# Engineering a nanobody against a DUF465 protein

The target is a bacterial DUF465 domain-containing protein.

Target sequence: MEKADEELVARWIDHDPELRRHIEEHQDFERQLEEYNRRAYLTADETVERRRIQKLKLAGRDRIEQILARYRAKEKSV

Starting nanobody, numbered sequentially along the chain: EVQLLESGGGLVQPGGSLRLSCAASGFTFSLHIMSWVRQAPGKGPEWVSGILNLSGNTYYADSVKGRFTISRDNSKNTLYLQMNSLRAEDTAVYYCARIKRIEDASSIQYRGQGTLVTVSS

Backbone model:
């Protein structure tokens, strides 16, 4: 995520519950993935779960980028 | 209520090191860009360093690059500044700040009361 996008998040996060929900979810997925990535060994079930979380994180990031695109357009039209 | 409380300042000789801490409360720390800003006696505020909210990418003023390291621990709601190779010109009150634009001291939303760092022989 680019610097300008993170600044846009910081600017709008207190005013947009949908954006907040997606950002908080993304941070939670990152925390879960960090825990899996620290382990020397994952079970078969844990490996499947890590992949599922990776896919959900990517989908959530796409949604965040869609929301931010609207804010970029909104700020230019002012 | 947003609160930012700095600590770790003190008197240190040139070449020395200090680690500043900032305890944050009253907001979701992990969602906000955080920064250190300093103000030397008789001068205006100077942006020192910032850390992004999502990527965690760090940015530094040219005057401190290679000597200072900003970090954050979102699980403890704490911002840090490791200051190495301190110089007399680093003497200032250091403020922890929540900021809207990284690298832009004019975009500070909240700052703490500050912690004094004095670098002197």
């Amino acid at each position: 995520m680019e610097k300008a996008d993170e600044e846009l998040v910081a600017r709008w996060i207190d005013h947009d519950p949908e954006l907040r929900r997606h950002i908080e979810e993304h941070q939670d997925f990152e925390r879960q993935l960090e825990e899996y990535n620290r382990r020397a060994y994952l079970t078969a079930d844990e490996t499947v779960e890590r992949r599922r979380i990776q896919k959900l994180k990517l989908a959530g990031r796409d949604r965040i980028e869609q929301i931010l695109a609207r804010y970029r357009a909104k700020e230019k039209s002012v | 209520e947003v609160q930012l409380l700095e600590s770790g300042g003190g008197l240190v000789q040139p070449g020395g090191s200090l680690r500043l801490s900032c305890a944050a409360s009253g907001f979701t720390f992990s969602l906000h860009i955080m920064s250190w800003v300093r103000q030397a006696p008789g001068k205006g505020p100077e942006w020192v360093s910032g850390i992004l909210n999502l990527s965690g990418n760090t940015y530094y003023a040219d005057s401190v690059k290679g000597r200072f390291t900003i970090s954050r621990d979102n699980s403890k709601n704490t911002l840090y500044l490791q200051m190495n190779s301190l110089r007399a010109e680093d003497t200032a009150v250091y403020y922890c700040a929540r900021i809207k634009r990284i690298e832009d001291a004019s975009s500070i939303q909240y700052r703490g009361q500050g912690t004094l760092v004095t670098v002197s022989s």

Every structure and effect on binding described here is a computed estimate, presumably reasonable but not measured.

## Contacts across the three binding loops

The first edit, p.Leu31Met, lies in the binder's CDR1 loop, where leucine rests against target Ile13, Arg20, Ile23 and Glu24. The variant's predicted affinity is similar to that of the starting design, which is retained.

Methionine exchanges target Arg20 for Gln27, which loses its contact with binder Leu54, while binder Asn53 gains a hydrogen bond to the backbone of target Glu6. A flexible hydrophobic residue of similar size seems to redistribute the contacts without net benefit.

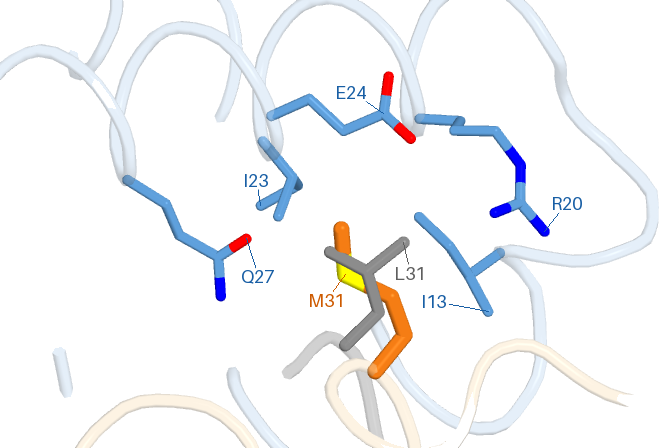
The p.Leu31Met edit beside target Ile13, Arg20, Ile23, Glu24 and Gln27, with the old side chain gray, the new one orange and target residues blue. Here and below, any dashes link polar atoms that lie close in one sampled model; only those that persist from model to model count as bonds in the text.

In CDR3, p.Ile102Tyr replaces an isoleucine that lies against target Lys3 and hydrogen-bonds through its backbone to target Glu7. This variant is predicted to lose a great deal of affinity and is dropped.

It cannot be placed reliably on the target, so its contacts are unknown. One possibility is that the ring is too bulky for a position whose backbone comes so close to the target helix.

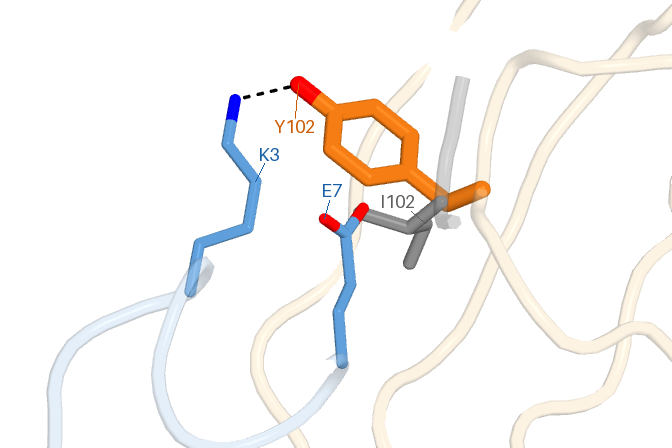
The p.Ile102Tyr edit with target Lys3 and Glu7.

The CDR2 edit p.Ser55Tyr changes a serine that hydrogen-bonds to target Glu6 through both backbone and side chain. The binder ends up binding worse in the prediction, so serine stays.

Tyrosine keeps the backbone bond and reaches target Met1, His26 and Arg61, but the side-chain bond is gone. The added surface apparently does not compensate for losing a small hydroxyl group well placed beside a carboxylate.

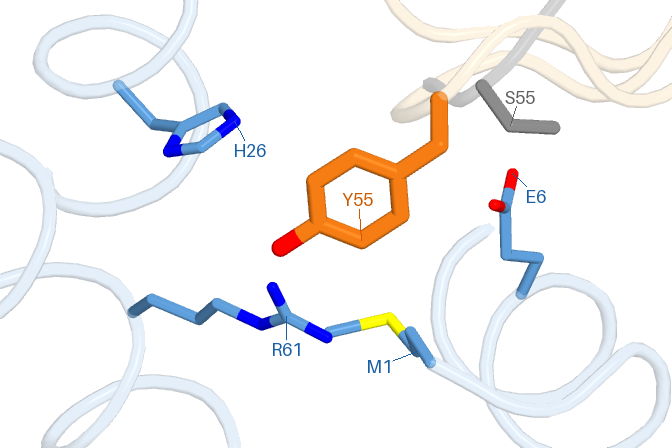
The p.Ser55Tyr edit with target Met1, Glu6, His26 and Arg61.

The edit p.Lys100Leu replaces a CDR3 lysine that only grazes target Glu7 and Ala10. Swapping in leucine is predicted to make a stronger binder, and this becomes the best design so far.

Leucine packs against target Arg11, and binder Arg101 no longer sits close to that like charge in this model. The gain plausibly comes from presenting a nonpolar surface to the target arginine's hydrocarbon stem while removing a positive charge from its neighborhood.

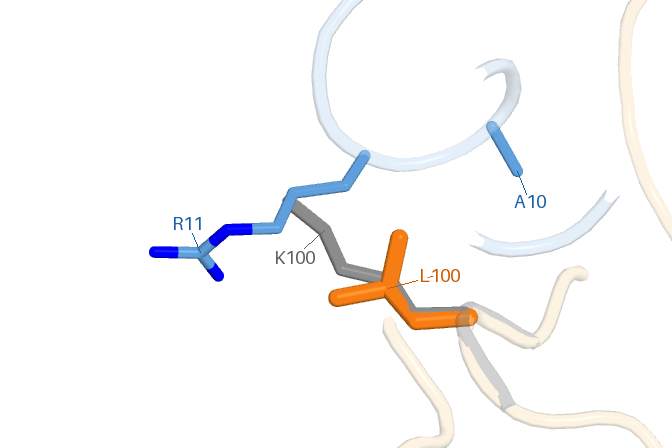
The p.Lys100Leu edit with target Ala10 and Arg11.

In CDR1, p.Phe29Ile alters a residue with no persistent target contact. The edit appears neutral for predicted binding and is not kept.

Isoleucine also stays clear of the target. Nearby, binder Thr28 loses its hydrogen bond to target Arg20, and binder Leu31 loses contact with target Arg20 and Ile23. The contacts do not explain why these losses carry no evident cost.

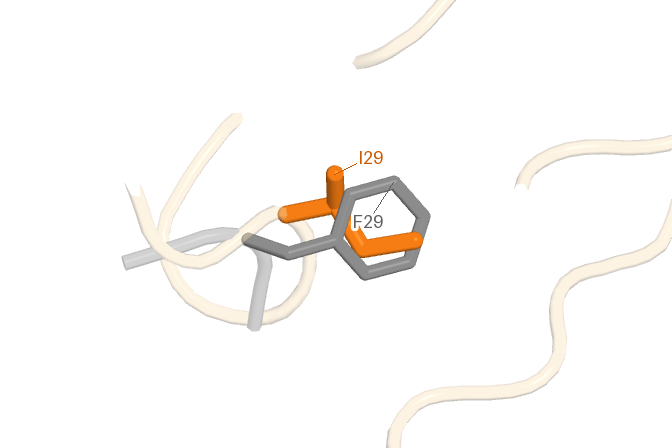
The p.Phe29Ile edit, with no target residue near enough to draw.

## Along the target's N-terminal helix

The edit p.Arg101Ser shortens a CDR3 residue that leans on target Glu7. Predicted affinity is similar to that of the best design so far, which stands.

Serine forms a hydrogen bond to the same glutamate, so one modest interaction probably substitutes for another.

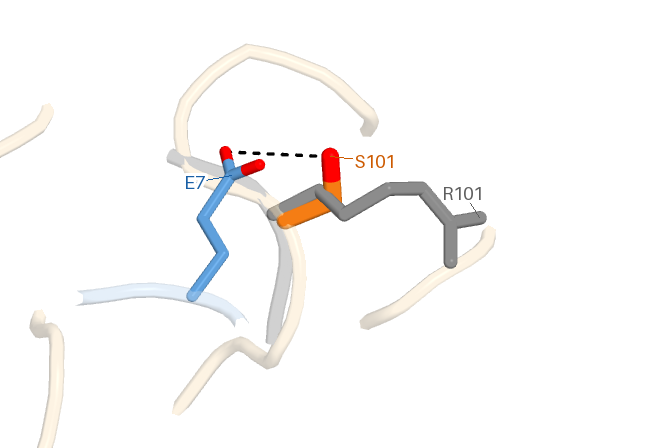
The p.Arg101Ser edit with target Glu7.

The next variant combines p.Leu52Val + p.Ser55Thr + p.Ile102Val. In CDR2, Leu52 touches target Lys3 and Glu6, and Ser55 hydrogen-bonds to that glutamate; in CDR3, Ile102 meets target Lys3 and Glu7. The variant is expected to lose affinity and is set aside.

Binder Thr55 and Val102 preserve their predecessors' contacts, but Val52 no longer reaches target Lys3. Target Glu6 gains packing from binder Thr55 while losing that from Leu54 and the backbone bond from Asn53. A poorer fit of CDR2 is a reasonable inference, although no single edit can be blamed.

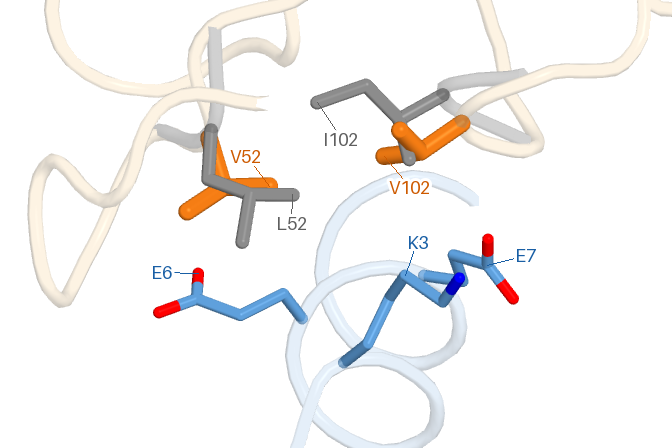
The p.Leu52Val and p.Ile102Val edits with target Lys3, Glu6 and Glu7.

The combination p.Thr28Ser + p.Leu54Phe + p.Ile102Val spans all three loops. Binder Thr28 hydrogen-bonds to target Arg20, binder Leu54 nestles among target Met1, Glu6, Ile23 and Gln27, and binder Ile102 meets target Lys3 and Glu7. In the prediction, the nanobody ends up binding about as well as before, and none of the edits is kept.

Binder Ser28 and Val102 maintain the earlier contacts, while Phe54 trades target Gln27 for Val9 and holds its backbone bond to target Glu6. Each replacement seems to conserve the essential chemistry. Because Val102 is tolerated here, the previous loss more likely arises in CDR2.

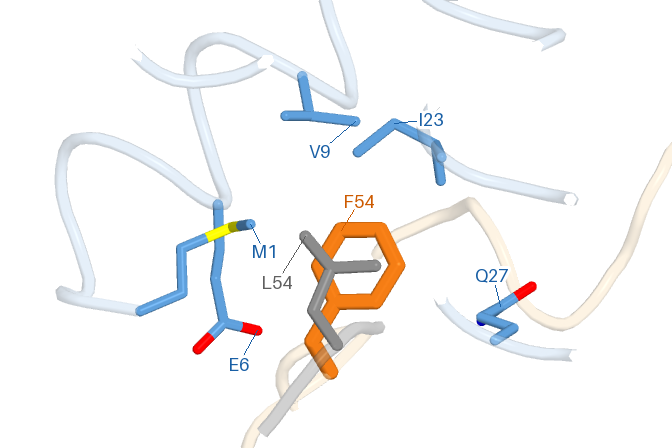
The p.Leu54Phe edit with target Met1, Glu6, Val9, Ile23 and Gln27.

## CDR1 beside target Asp14 and Arg20

The edit p.His32Tyr replaces a histidine in only marginal contact with target Ala10, Ile13 and Asp14. Introducing tyrosine gives a stronger predicted binder, and the edit is carried forward with Leu100.

The ring lies against target Ile13 and Asp14, and the residue hydrogen-bonds to target Asp14 and Arg20. Tyrosine's longer reach probably closes a gap that histidine leaves open, outweighing the loss of the backbone bond between binder Asn53 and target Glu6.

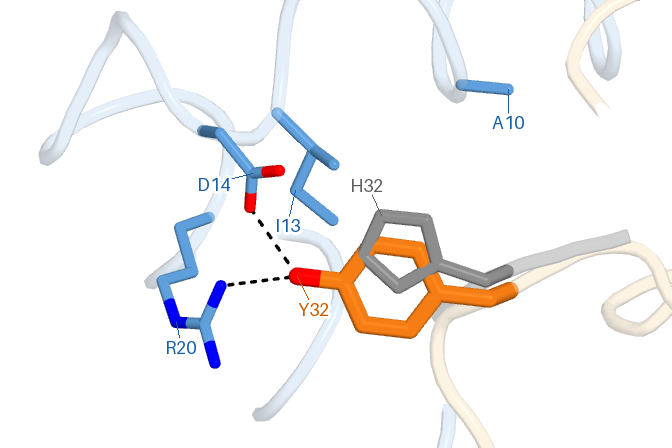
The p.His32Tyr edit with target Ala10, Ile13, Asp14 and Arg20.

In the same loop, p.Thr28Pro changes the threonine that hydrogen-bonds to target Arg20. By the prediction, this is a large loss for binding, and threonine is retained.

Proline scarcely reaches the arginine, and binder Tyr32 also loses its bond to it, although binder Asn53 regains its backbone bond to target Glu6. Unlike threonine or serine, proline has no hydroxyl, and it also constrains the backbone. Both features may loosen the loop's hold on target Arg20.

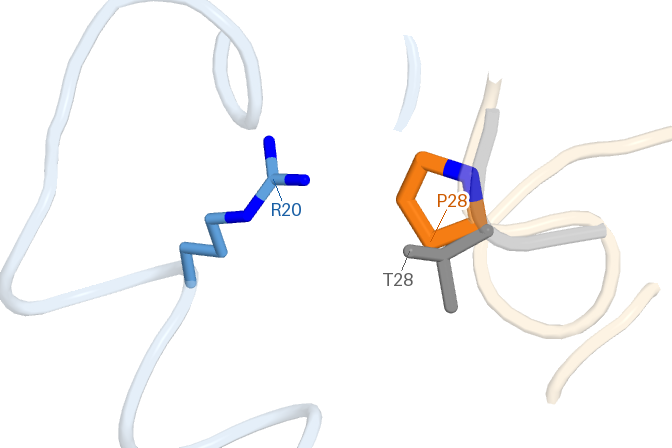
The p.Thr28Pro edit with target Arg20.

## The charged face from target Lys3 to Arg11

The CDR3 edit p.Glu103Asp shortens a side chain that forms a salt bridge with target Lys3. Computed affinity is similar to that of the best design so far, so glutamate stays.

Aspartate preserves the bridge but lies near the like charge of target Glu7. Neither the shorter reach nor this possible repulsion seems to matter much.

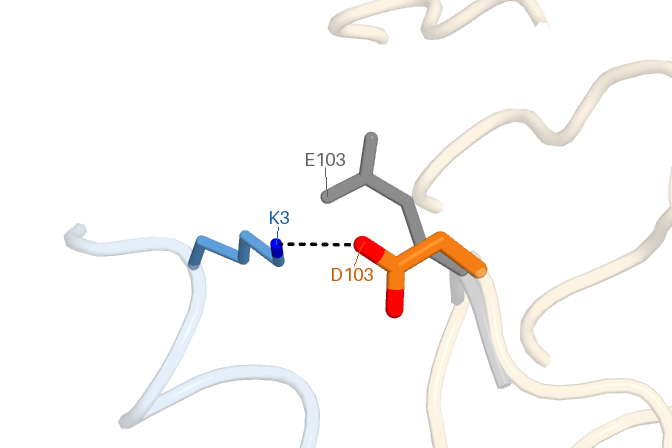
The p.Glu103Asp edit with target Lys3.

Next comes p.Asn53Gln + p.Arg101Asn + p.Ala105Val. At this stage, Asn53 in CDR2 only brushes target Glu6 and Gln27. In CDR3, Arg101 rests on target Glu7 and is again near target Arg11, while Ala105 makes no lasting contact. The variant is predicted to gain affinity, and all three edits enter the best design so far.

Binder Gln53 makes backbone hydrogen bonds to target Glu6 and Gln27, and its side chain bonds to the backbone of that glutamate. Binder Asn101 hydrogen-bonds to target Arg11, replacing an encounter between like charges, and binder Val105 remains out of contact. Better anchoring of CDR2 and relief of repulsion may both contribute, but their effects cannot be separated.

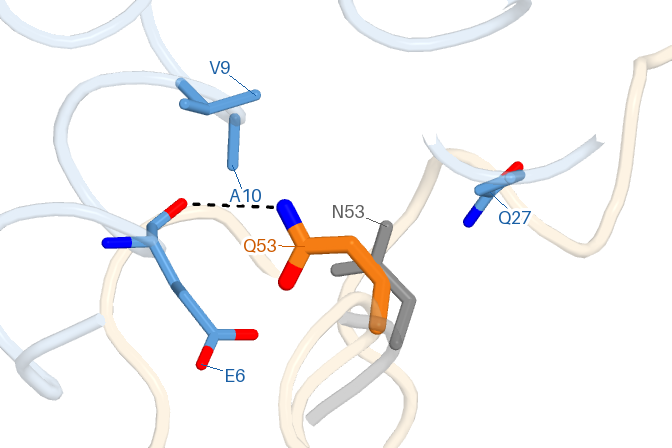
The p.Asn53Gln edit with target Glu6, Val9, Ala10 and Gln27.

The edit p.Ile102Trp returns to the CDR3 isoleucine that contacts target Lys3 and bonds through its backbone to target Glu7. The binder ends up with far worse predicted binding, and the edit is discarded.

Tryptophan keeps both interactions and adds packing against target Glu7, so the contacts alone do not explain the loss. Together with the tyrosine variant, it suggests that this position accommodates large aromatic rings poorly.

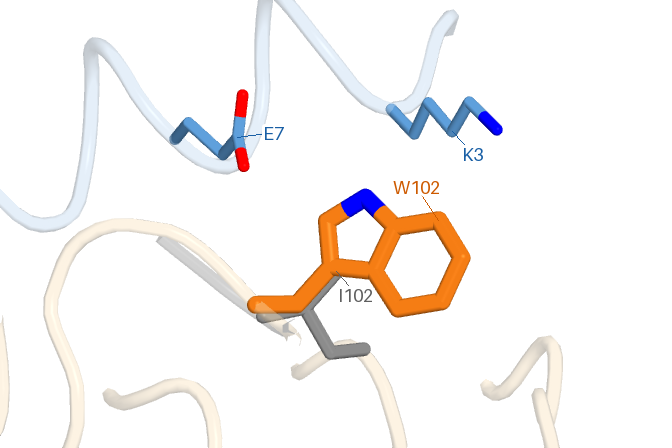
The p.Ile102Trp edit with target Lys3 and Glu7.

Earlier in CDR3, p.Ile99Phe changes a residue that just skims target Ala10. Swapping in phenylalanine is expected to leave an equally good binder, and isoleucine is retained.

The ring is similarly peripheral, and binder Leu100 loses the contact it now has with target Ala10. Position 99 probably contributes little directly to the interface.

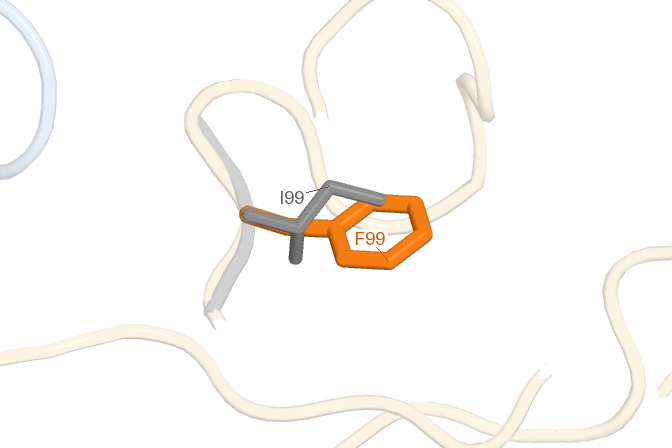
The p.Ile99Phe edit, with no target residue near enough to draw.

The edit p.Glu103Ala removes the binder carboxylate that pairs with target Lys3. As modelled, it makes little difference to binding and is not adopted.

Alanine has no stable contact with the target. With aspartate also tolerated, the salt bridge appears dispensable, perhaps because water solvates the separated charges nearly as well as they satisfy each other.

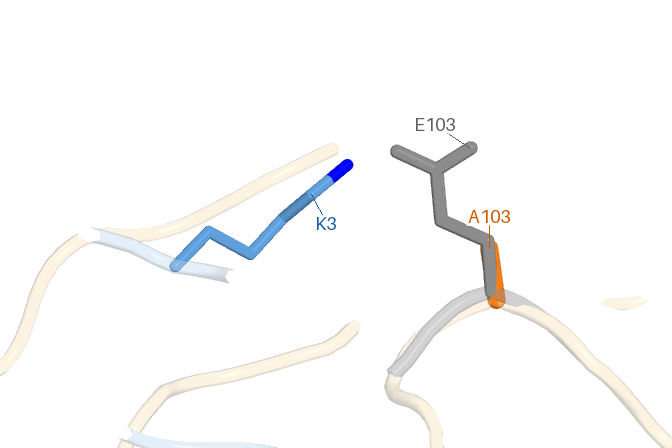
The p.Glu103Ala edit with target Lys3.

## The CDR1 and CDR2 surface

The edit p.Tyr32Asn replaces the CDR1 tyrosine that covers target Ile13 and Asp14 and hydrogen-bonds to target Asp14 and Arg20. Predicted affinity is lower than that of the best design so far, so tyrosine stays.

Asparagine makes no consistent target contact. Binder Gln53 also loses its backbone bond to target Gln27, though binder Leu31 regains contact with target Ile23. As with histidine, polarity seems insufficient without tyrosine's reach.

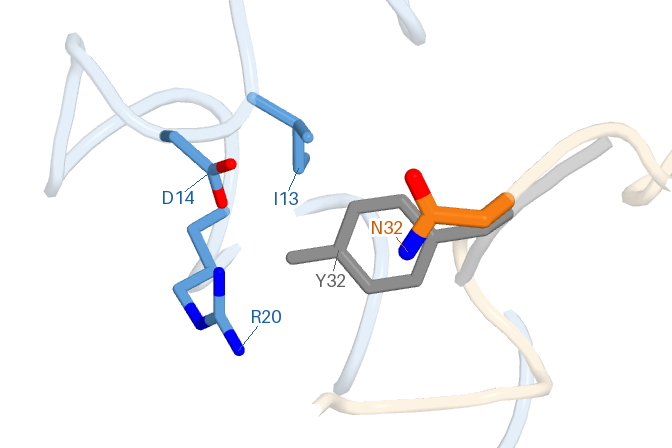
The p.Tyr32Asn edit with target Ile13, Asp14 and Arg20.

The variant p.Leu31Ile + p.Ile33His + p.Leu54Asn changes three aliphatic binder residues. Leu31 touches target Ile13, Arg20 and Glu24; Ile33 touches target Glu7 and Ala10; and Leu54 touches target Met1, Glu6, Ile23 and Gln27. The variant is predicted to lose affinity sharply and is dropped.

No dependable bound arrangement emerges. Placing polar groups at two packing positions, while changing the branching at a third, plausibly disrupts the nonpolar surface, but the share of each edit is unknown.

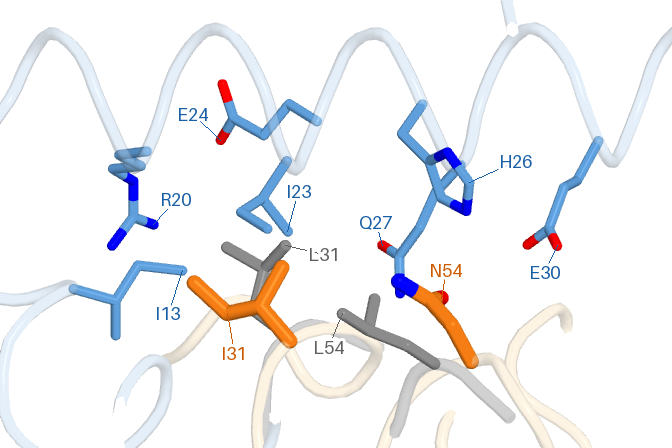
The p.Leu31Ile and p.Leu54Asn edits, laid onto the earlier design's pose, with target Ile13, Arg20, Ile23, Glu24, His26, Gln27 and Glu30.

In CDR2, p.Tyr59Arg replaces a ring that rests against target Lys3. The binder is predicted to end up binding about as well as before, and the edit is not kept.

Arginine still lies against the lysine despite their like charges. Binder Glu103 loses its salt bridge to that lysine, while binder Asn101 gains contact with target Glu7. This supports the inference that charge pairing at target Lys3 matters little.

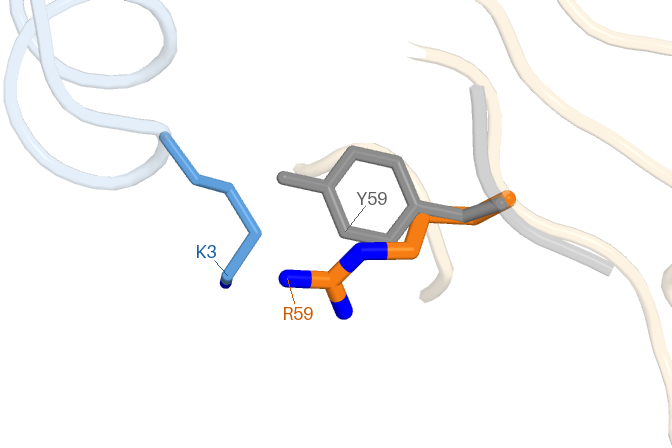
The p.Tyr59Arg edit with target Lys3.

## The interface as a whole

The best design overall carries p.His32Tyr + p.Asn53Gln + p.Lys100Leu + p.Arg101Asn + p.Ala105Val. Its predicted binding is far better than that of the starting design, and its interface is modelled with confidence.

Final sequence: EVQLLESGGGLVQPGGSLRLSCAASGFTFSLYIMSWVRQAPGKGPEWVSGILQLSGNTYYADSVKGRFTISRDNSKNTLYLQMNSLRAEDTAVYYCARILNIEDVSSIQYRGQGTLVTVSS

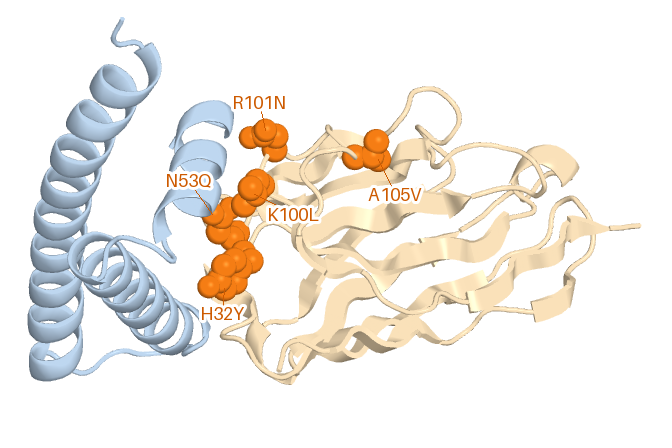
The final complex, with the target pale blue, the binder pale orange and side chains that differ from the start as orange spheres.

The predictions favor a binder that engages this target with all three loops. In CDR1, they favor tyrosine at 32, long enough to reach target Asp14 and Arg20, a small hydroxyl-bearing residue at 28, and probably hydrophobic residues at 31 and 33. CDR2 centers on target Glu6, with leucine at 52, a hydrophobic residue at 54 and serine at 55. In CDR3, leucine is preferred to lysine at 100, beside target Arg11, and 102 suits a compact aliphatic side chain.

Binder Gln53 and Asn101 supply neutral hydrogen-bonding groups, though their benefit is seen only together and alongside Val105. Binder Ser30 and Arg98 contact target Gln27 and Asp14, respectively, but are untested, while binder positions 29, 59, 99 and 103 tolerate the replacements tried.

In the binder, the predictions disfavor proline at 28, a short polar residue at 32, tyrosine at 55, large aromatic rings at 102, and probably polar replacements at 33 and 54 together.